User: The target is a polymerase nucleotidyl transferase domain-containing protein from Pseudomonadota, possibly one domain of it: MTAGEIATYLLGSCRSLEQFEAYMFGSALRGIGEDVDILVVGPGGEALLQLKRELRAAGEFLPLHVLYMLPSEERRTDFVARQKCVPLRRLMAAVES

The starting binder is a nanobody: QVQLQESGGGLVQPGGSLTLSCAASGYTDNPIASGWFRQAPGKENEGVAAIISVGGIKTYADSVKGRFTISRDNAKDTVYLRMNSLKPEDTAIYYCASLIYDEDAEEGETYWGQGTQVTVSS

Co-folded model of the target and the binder:
Amino acid sequence: MTAGEIATYLLGSCRSLEQFEAYMFGSALRGIGEDVDILVVGPGGEALLQLKRELRAAGEFLPLHVLYMLPSEERRTDFVARQKCVPLRRLMAAVES
Amino acid sequence: QVQLQESGGGLVQPGGSLTLSCAASGYTDNPIASGWFRQAPGKENEGVAAIISVGGIKTYADSVKGRFTISRDNAKDTVYLRMNSLKPEDTAIYYCASLIYDEDAEEGETYWGQGTQVTVSS
């Protein structure tokens, strides 16, 4: 699967991602490796619990490694910039052509 | 109500072949993904093969690559698992599963069949 196909699959199966900033990082962006590294930045609570159920279901069919951060944690670590994370919506938009 | 029904299980000798079928009914949308899973006695459920609708991509567990083939007949809403060169370690209950977006729950839901027994024994 390409990164764009993976992003389309996740956004279609995990609609709670609309409430989060979601990114791909790591070797999956380069088409290398078997696991898909996903960063999710957003609030905890019920929204996160629902998202975790959706990600578990999606993970039955695609091996995911999901990292969750509060917005304050991402700001402190600068993880998106340091790991060159790419938003899932950008990856999906690249496939639409 | 989404329902999945497996068939095609049974007793077979090592080296033999079986084809499992999973007929789906009661859904309004095409699955996001469909697949086969198995559970042997005393072991956890493991993924065997899957079809992801985006791109039509097929995936297989390393233990079954080259021996098993997953396919889908969209006209019949049926997913198949063709199993060749069967080994005793393939003995398990085989389940089909489909990931479908459930509008009422506002989330993707995985629906499971009831399972079909495959026994590979001499």

Where do they meet?

Advisor: The nanobody covers a largely helical surface around target Tyr9 and Phe61. CDR1 and CDR3 touch both rings, CDR2 lies against target Met1, Glu5, Thr8, Tyr9 and Leu62, and binder Glu107 forms a salt bridge with target Arg53. Numbering is sequential along each chain, without an antibody scheme. All structures and outcomes here are computed predictions, untested by experiment.

User: What happens with tyrosine in place of binder Ile52 and proline in place of Gly108?

Advisor: Ile52, in CDR2, touches target Met1, Tyr9 and Leu62, while Gly108, in CDR3, grazes target Ser13 and Ala57. Predicted binding is much stronger, and this becomes the incumbent, the design that the next trial builds on. Tyr52 meets target Met1, Tyr9 and Phe61 and hydrogen bonds to the Phe61 backbone. Pro108 makes little contact but may stiffen its loop. Either substitution could contribute.

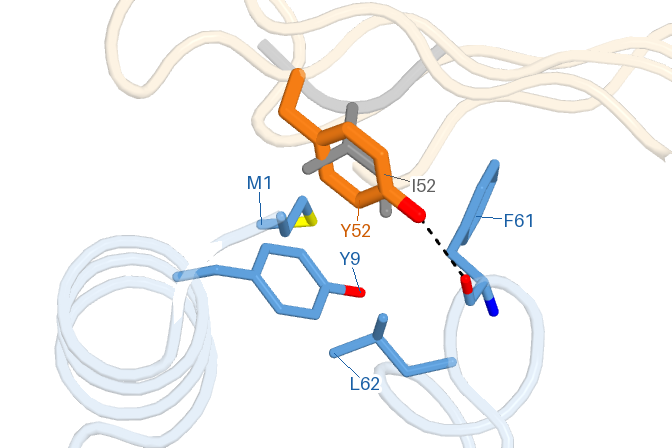
Tyrosine (orange) in place of binder Ile52 (gray), with target Met1, Tyr9, Phe61 and Leu62 in blue. Each close-up shows one of several predicted models, with close polar atoms joined by dashes; only those that persist from model to model count as bonds in the text.

User: What about isoleucine in place of Tyr52, with leucine in place of Val54?

Advisor: Tyr52 holds that backbone bond, and its CDR2 neighbor Val54 touches target Thr8 and Tyr9. The pair underperforms badly in silico and is dropped. Ile52 cannot make the bond, and Leu54 finds no lasting contact, so both may weaken the loop's hold.

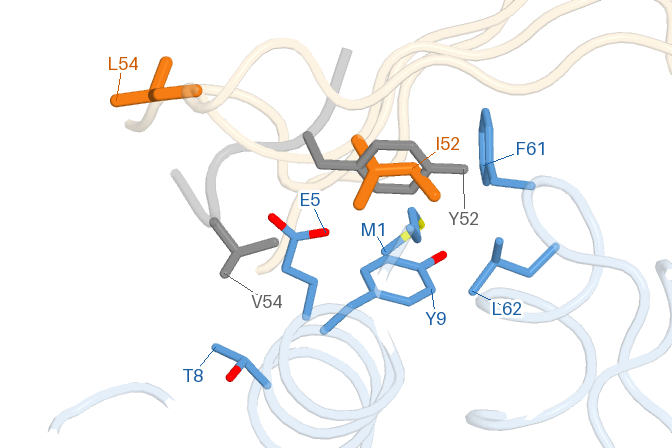
Isoleucine in place of Tyr52 and leucine in place of Val54, near target Met1, Thr8, Tyr9 and Phe61.

User: And phenylalanine in place of Tyr101?

Advisor: Tyr101, in CDR3, touches target Ser13 and Arg15 and hydrogen bonds to the Ser13 backbone. Predicted binding is about the same, so the incumbent stays. Phe101 keeps only the Arg15 contact, suggesting that this hydroxyl adds little.

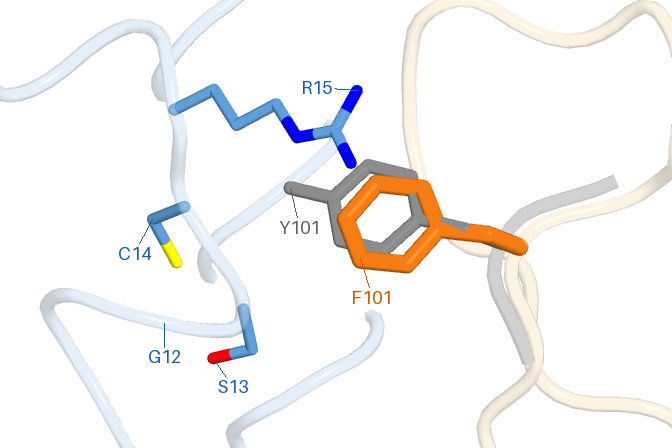
Phenylalanine in place of Tyr101, near target Ser13 and Arg15.

User: How about leucine in place of Ala33 and aspartate in place of Tyr101?

Advisor: Ala33, in CDR1, sits against target Phe61, and Tyr101 against target Ser13 and Arg15. The combination is computed to be highly unfavorable and is discarded. The binder cannot be placed reliably, so its contacts are unknown. Leucine may crowd Phe61, though the new charge could also matter.

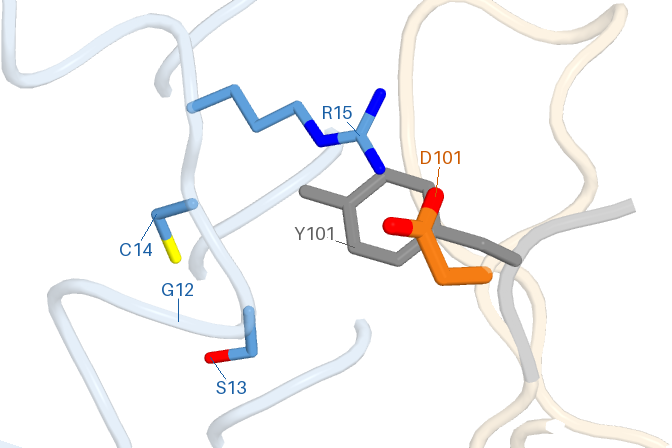
Aspartate in place of Tyr101, overlaid on the incumbent's pose near target Ser13 and Arg15.

User: What does valine in place of Gly55 do?

Advisor: Gly55, in CDR2, has no consistent target contact. The variant outperforms the incumbent in silico and replaces it. Val55 reaches target Glu5, Thr8 and Tyr9, probably covering helix surface that glycine leaves open. Binder Ile57 also gains target Met1, and binder Leu99 gains target Ala58, although a few contacts lapse, including Tyr101's bond to target Ser13.

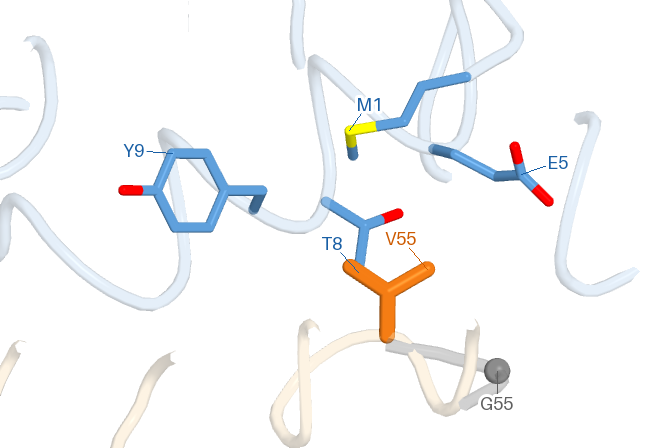
Valine in place of Gly55, near target Glu5, Thr8 and Tyr9.

User: What about phenylalanine in place of Tyr52, plus methionine in place of Leu99?

Advisor: Tyr52 bonds to the target Phe61 backbone, and Leu99, in CDR3, nestles among target Tyr9, Ala57, Ala58 and Phe61. Predicted binding is much weaker, so neither is kept. Phe52 retains its packing but lacks the bonding hydroxyl, and Met99 loses Phe61. CDR3 hydrogen bonds to target Arg15, Gln50 and Ala57 vanish too. The cost could come from either substitution.

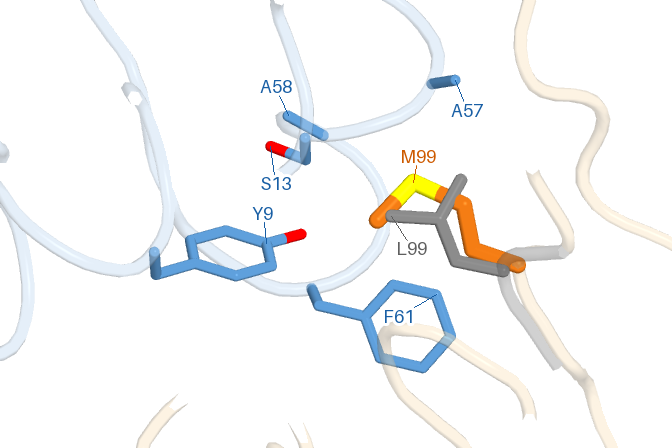
Methionine in place of Leu99, near target Tyr9, Ala57, Ala58 and Phe61.

User: And tyrosine in place of Ile32, with isoleucine in place of Val54?

Advisor: Ile32, in CDR1, touches target Tyr9 and Ser13, while Val54 now touches only Tyr9. This pair is computed to be favorable and joins the incumbent. Tyr32 keeps just Ser13, but Ile54 spreads across target Tyr9, Gly12 and Ser13. The longer side chain may fill the space over that glycine, though the trial does not separate the two substitutions.

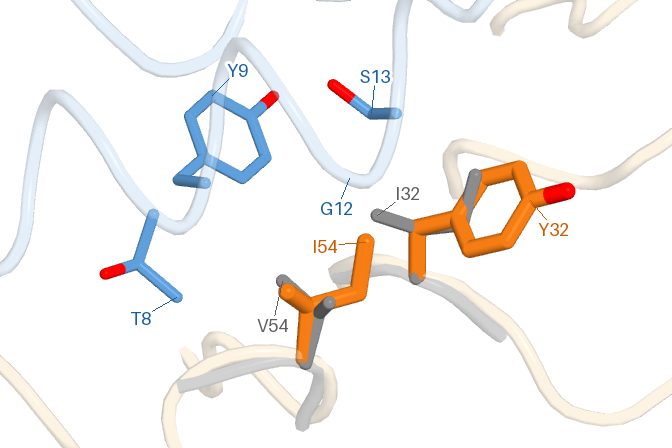
Isoleucine in place of Val54 and tyrosine in place of Ile32, near target Tyr9, Gly12 and Ser13.

User: What follows from valine in place of Ser34?

Advisor: Ser34, in CDR1, only brushes target Phe61. The variant underperforms by a wide margin in silico, so serine stays. Val34 is equally peripheral, and the contacts do not explain the loss. A branched, nonpolar side chain might disturb the nanobody's own packing.

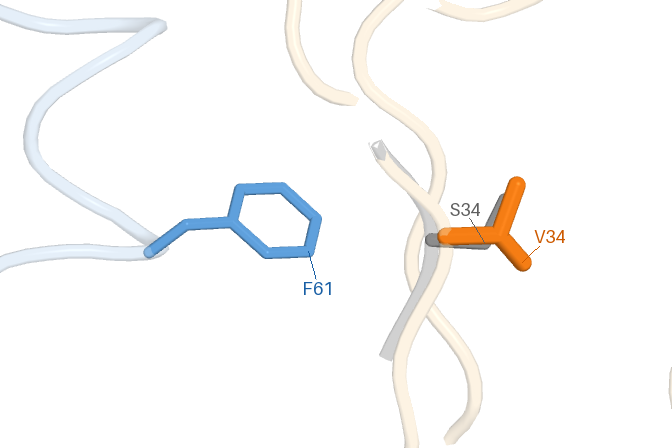
Valine in place of Ser34, near target Phe61.

User: How about isoleucine in place of Tyr52 and asparagine in place of Gly56?

Advisor: Tyr52 touches target Met1, Tyr9 and Phe61, while Gly56, also in CDR2, has no stable partner. Predicted binding is far weaker, and the incumbent stands. Ile52 loses both the packing and the bond at Phe61, Asn56 adds no contact, and binder Val55 slips off target Tyr9. Losing tyrosine is a likely cause, although asparagine could also strain the loop.

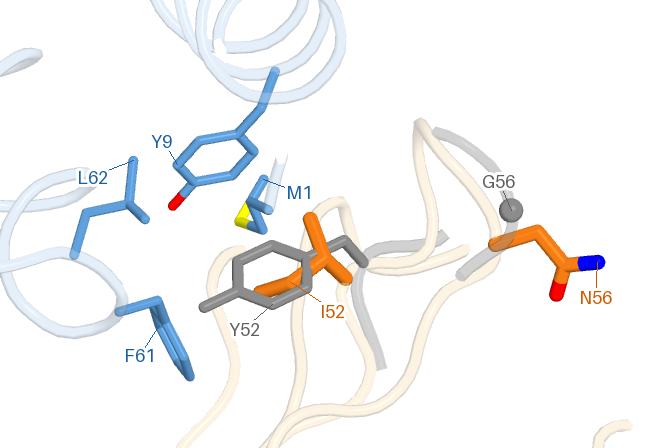
Isoleucine in place of Tyr52 and asparagine in place of Gly56, near target Met1, Tyr9 and Phe61.

User: And isoleucine in place of Tyr52 with tryptophan in place of Tyr101?

Advisor: Tyr52 has those same partners, but Tyr101 by now has no persistent contact. The pair is computed to be strongly unfavorable and is set aside. Trp101 reaches target Ser13, Cys14, Arg15 and Glu54, yet Ile52 again loses target Phe61, and binder Thr110 loses target Ala57. The added contacts apparently cannot make up for the lost ones.

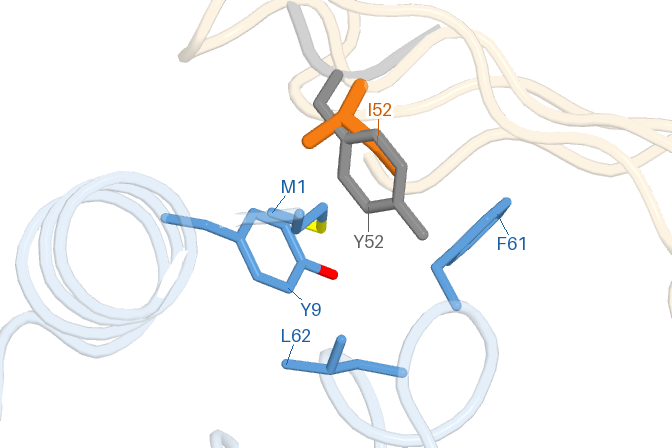
Isoleucine in place of Tyr52, near target Met1, Tyr9, Phe61 and Leu62.

User: What does tryptophan in place of Tyr101 do alone?

Advisor: Tyr101 again starts without a regular partner. Predicted binding is weaker, so tyrosine remains. Trp101 touches target Arg15, which does not explain the decline. The bulkier ring may be awkward to seat in this loop.

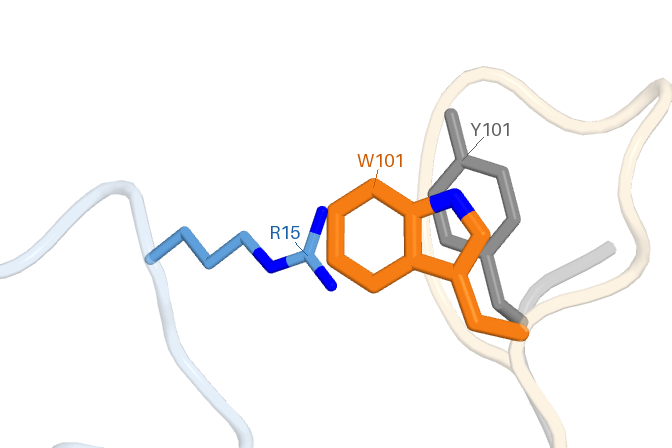
Tryptophan in place of Tyr101, near target Arg15.

User: What about valine in place of Thr110?

Advisor: Thr110, in CDR3, touches target Ala57 and Glu60 and hydrogen bonds to the Ala57 backbone. The substitution is computed to be roughly neutral and is not adopted. The similarly shaped Val110 loses the bond but adds target Phe61, plausibly an even trade.

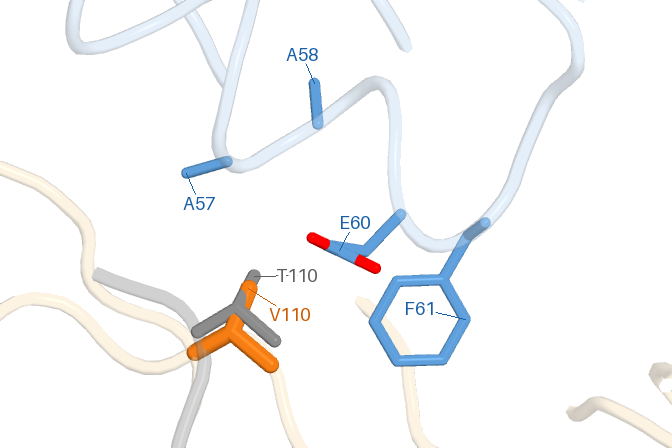
Valine in place of Thr110, near target Ala57, Glu60 and Phe61.

User: And tryptophan in place of Tyr101 together with valine in place of Thr110?

Advisor: Tyr101 has no firm contact, while Thr110 holds target Ala57 and Glu60. In silico the pair roughly matches the incumbent, which stays. Val110 keeps both neighbors without the bond. Trp101 touches target Cys14, Arg15 and Glu54, and its backbone bonds to Arg15. Valine seems to offset tryptophan's cost, perhaps by letting CDR3 settle differently.

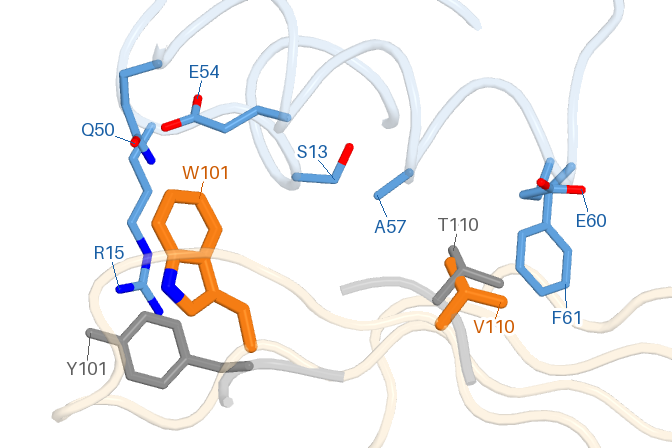
Valine in place of Thr110 and tryptophan in place of Tyr101, near target Arg15, Glu54, Ala57 and Glu60.

User: What happens with glycine in place of Glu106?

Advisor: Glu106, in CDR3, has no sustained target contact. Predicted binding is essentially unchanged, and glutamate stays. Gly106 merely skims target Gln50, so this side chain probably matters little to the interface.

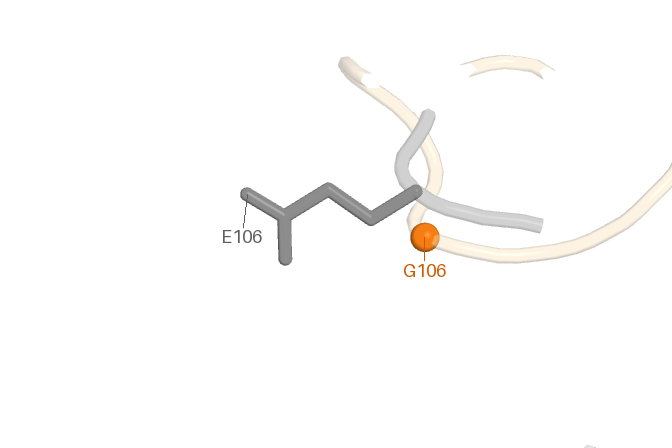
Glycine in place of Glu106, with no target residue close enough to draw.

User: How about tyrosine in place of Ala33 and glutamine in place of Glu107?

Advisor: Ala33 touches target Phe61, and Glu107, in CDR3, pairs with target Arg53. The variant underperforms severely in silico and is rejected. No dependable bound arrangement emerges. Crowding at Phe61 would fit the earlier leucine result, but removing the salt bridge's charge is another possible cause.

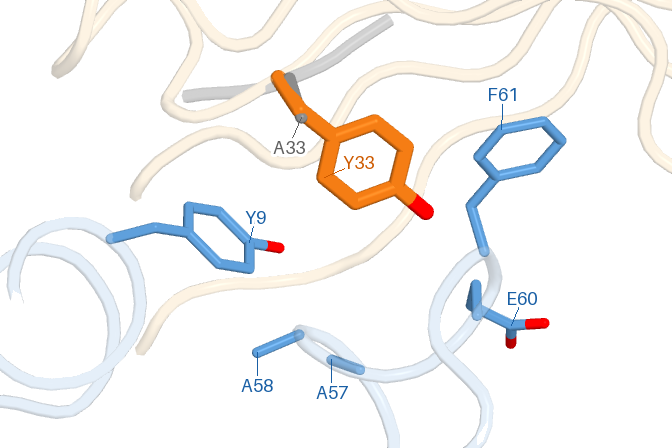
Tyrosine in place of Ala33, with target Tyr9, Ala57 and Phe61.

User: What about valine in place of Ser34 and valine in place of Ile57?

Advisor: Ser34 lightly touches target Phe61, and Ile57, in CDR2, rests on target Met1 and Glu5. The pair is computed to be unfavorable and is not kept. Val57 retains both partners and Val34 stays marginal, while binder Val55 loses target Tyr9 and binder Thr110 and Trp112 lose some packing. Val34 is the likelier cause, given its effect alone.

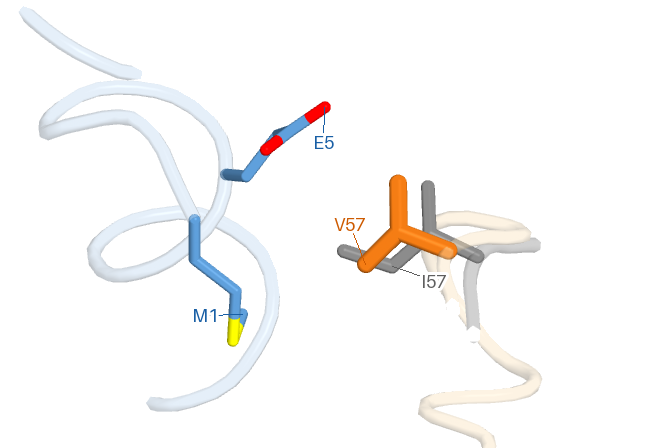
Valine in place of Ile57, near target Met1 and Glu5.

User: And valine in place of Ile57 with valine in place of Thr110?

Advisor: Ile57 touches target Met1 and Glu5, and Thr110 touches target Ala57 and Glu60. Predicted binding stays about level, leaving the incumbent in place. Val57 keeps only Glu5, and Val110 exchanges its hydrogen bond for contact with target Phe61. Both positions appear to tolerate a conservative change.

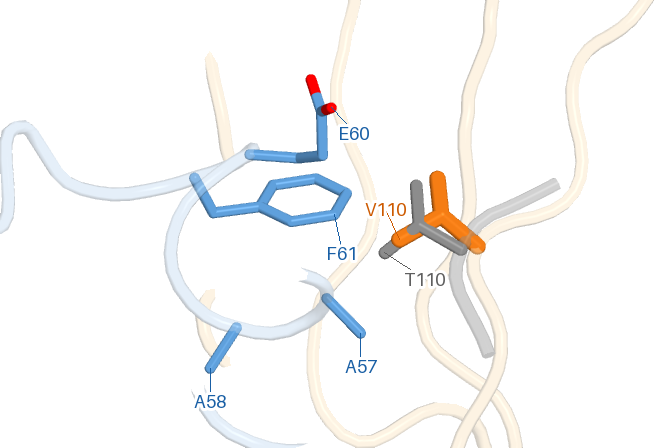
Valine in place of Thr110, near target Ala57, Ala58, Glu60 and Phe61.

User: Which design is best overall?

Advisor: It is the incumbent, with tyrosine in place of Ile32, tyrosine in place of Ile52, isoleucine in place of Val54, valine in place of Gly55 and proline in place of Gly108. Its predicted binding is much stronger than the starting design's, and its interface is modelled with confidence.

Its sequence is: QVQLQESGGGLVQPGGSLTLSCAASGYTDNPYASGWFRQAPGKENEGVAAIYSIVGIKTYADSVKGRFTISRDNAKDTVYLRMNSLKPEDTAIYYCASLIYDEDAEEPETYWGQGTQVTVSS

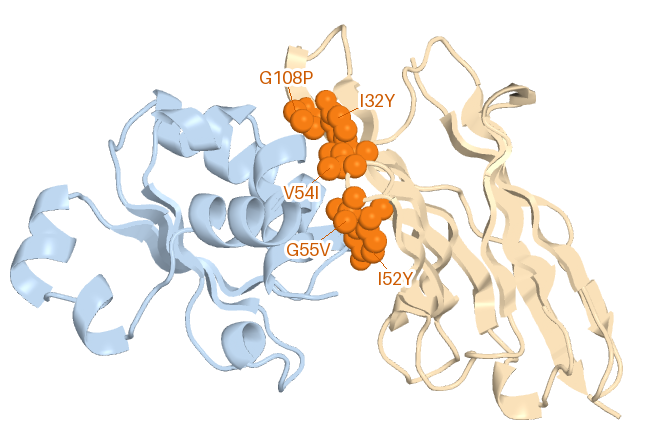
The whole final complex, with the target pale blue, the binder pale orange and side chains that differ from the start as orange spheres.

User: What does this target want from a binder?

Advisor: The predictions favor close packing around target Tyr9 and Phe61. At binder position 52 they favor tyrosine, which touches both and can bond to the Phe61 backbone. Every variant that removes it is computed to be much weaker, though each carries a second substitution. Branched hydrophobic side chains at binder positions 54, 55 and 57 suit the target's first helix. Val55 has the clearest individual support, and shape seems to matter, since Ile54 makes contact where Leu54 does not.

Around target Phe61, the favored design keeps the binder's small Ala33, aromatic Phe37 and aliphatic Leu99. Nearby, binder Glu107 pairs with target Arg53, Pro108 rests on target Glu54, and Trp112 on target Glu60. Binder position 110 accepts threonine or valine, while Phe101 and Gly106 make little difference.

The predictions argue against valine at binder position 34, tryptophan at 101 on its own and, less certainly, bulky residues at 33. Extra contacts around target Arg15 bring no computed gain, so preserving the fit around target Tyr9 and Phe61 comes first.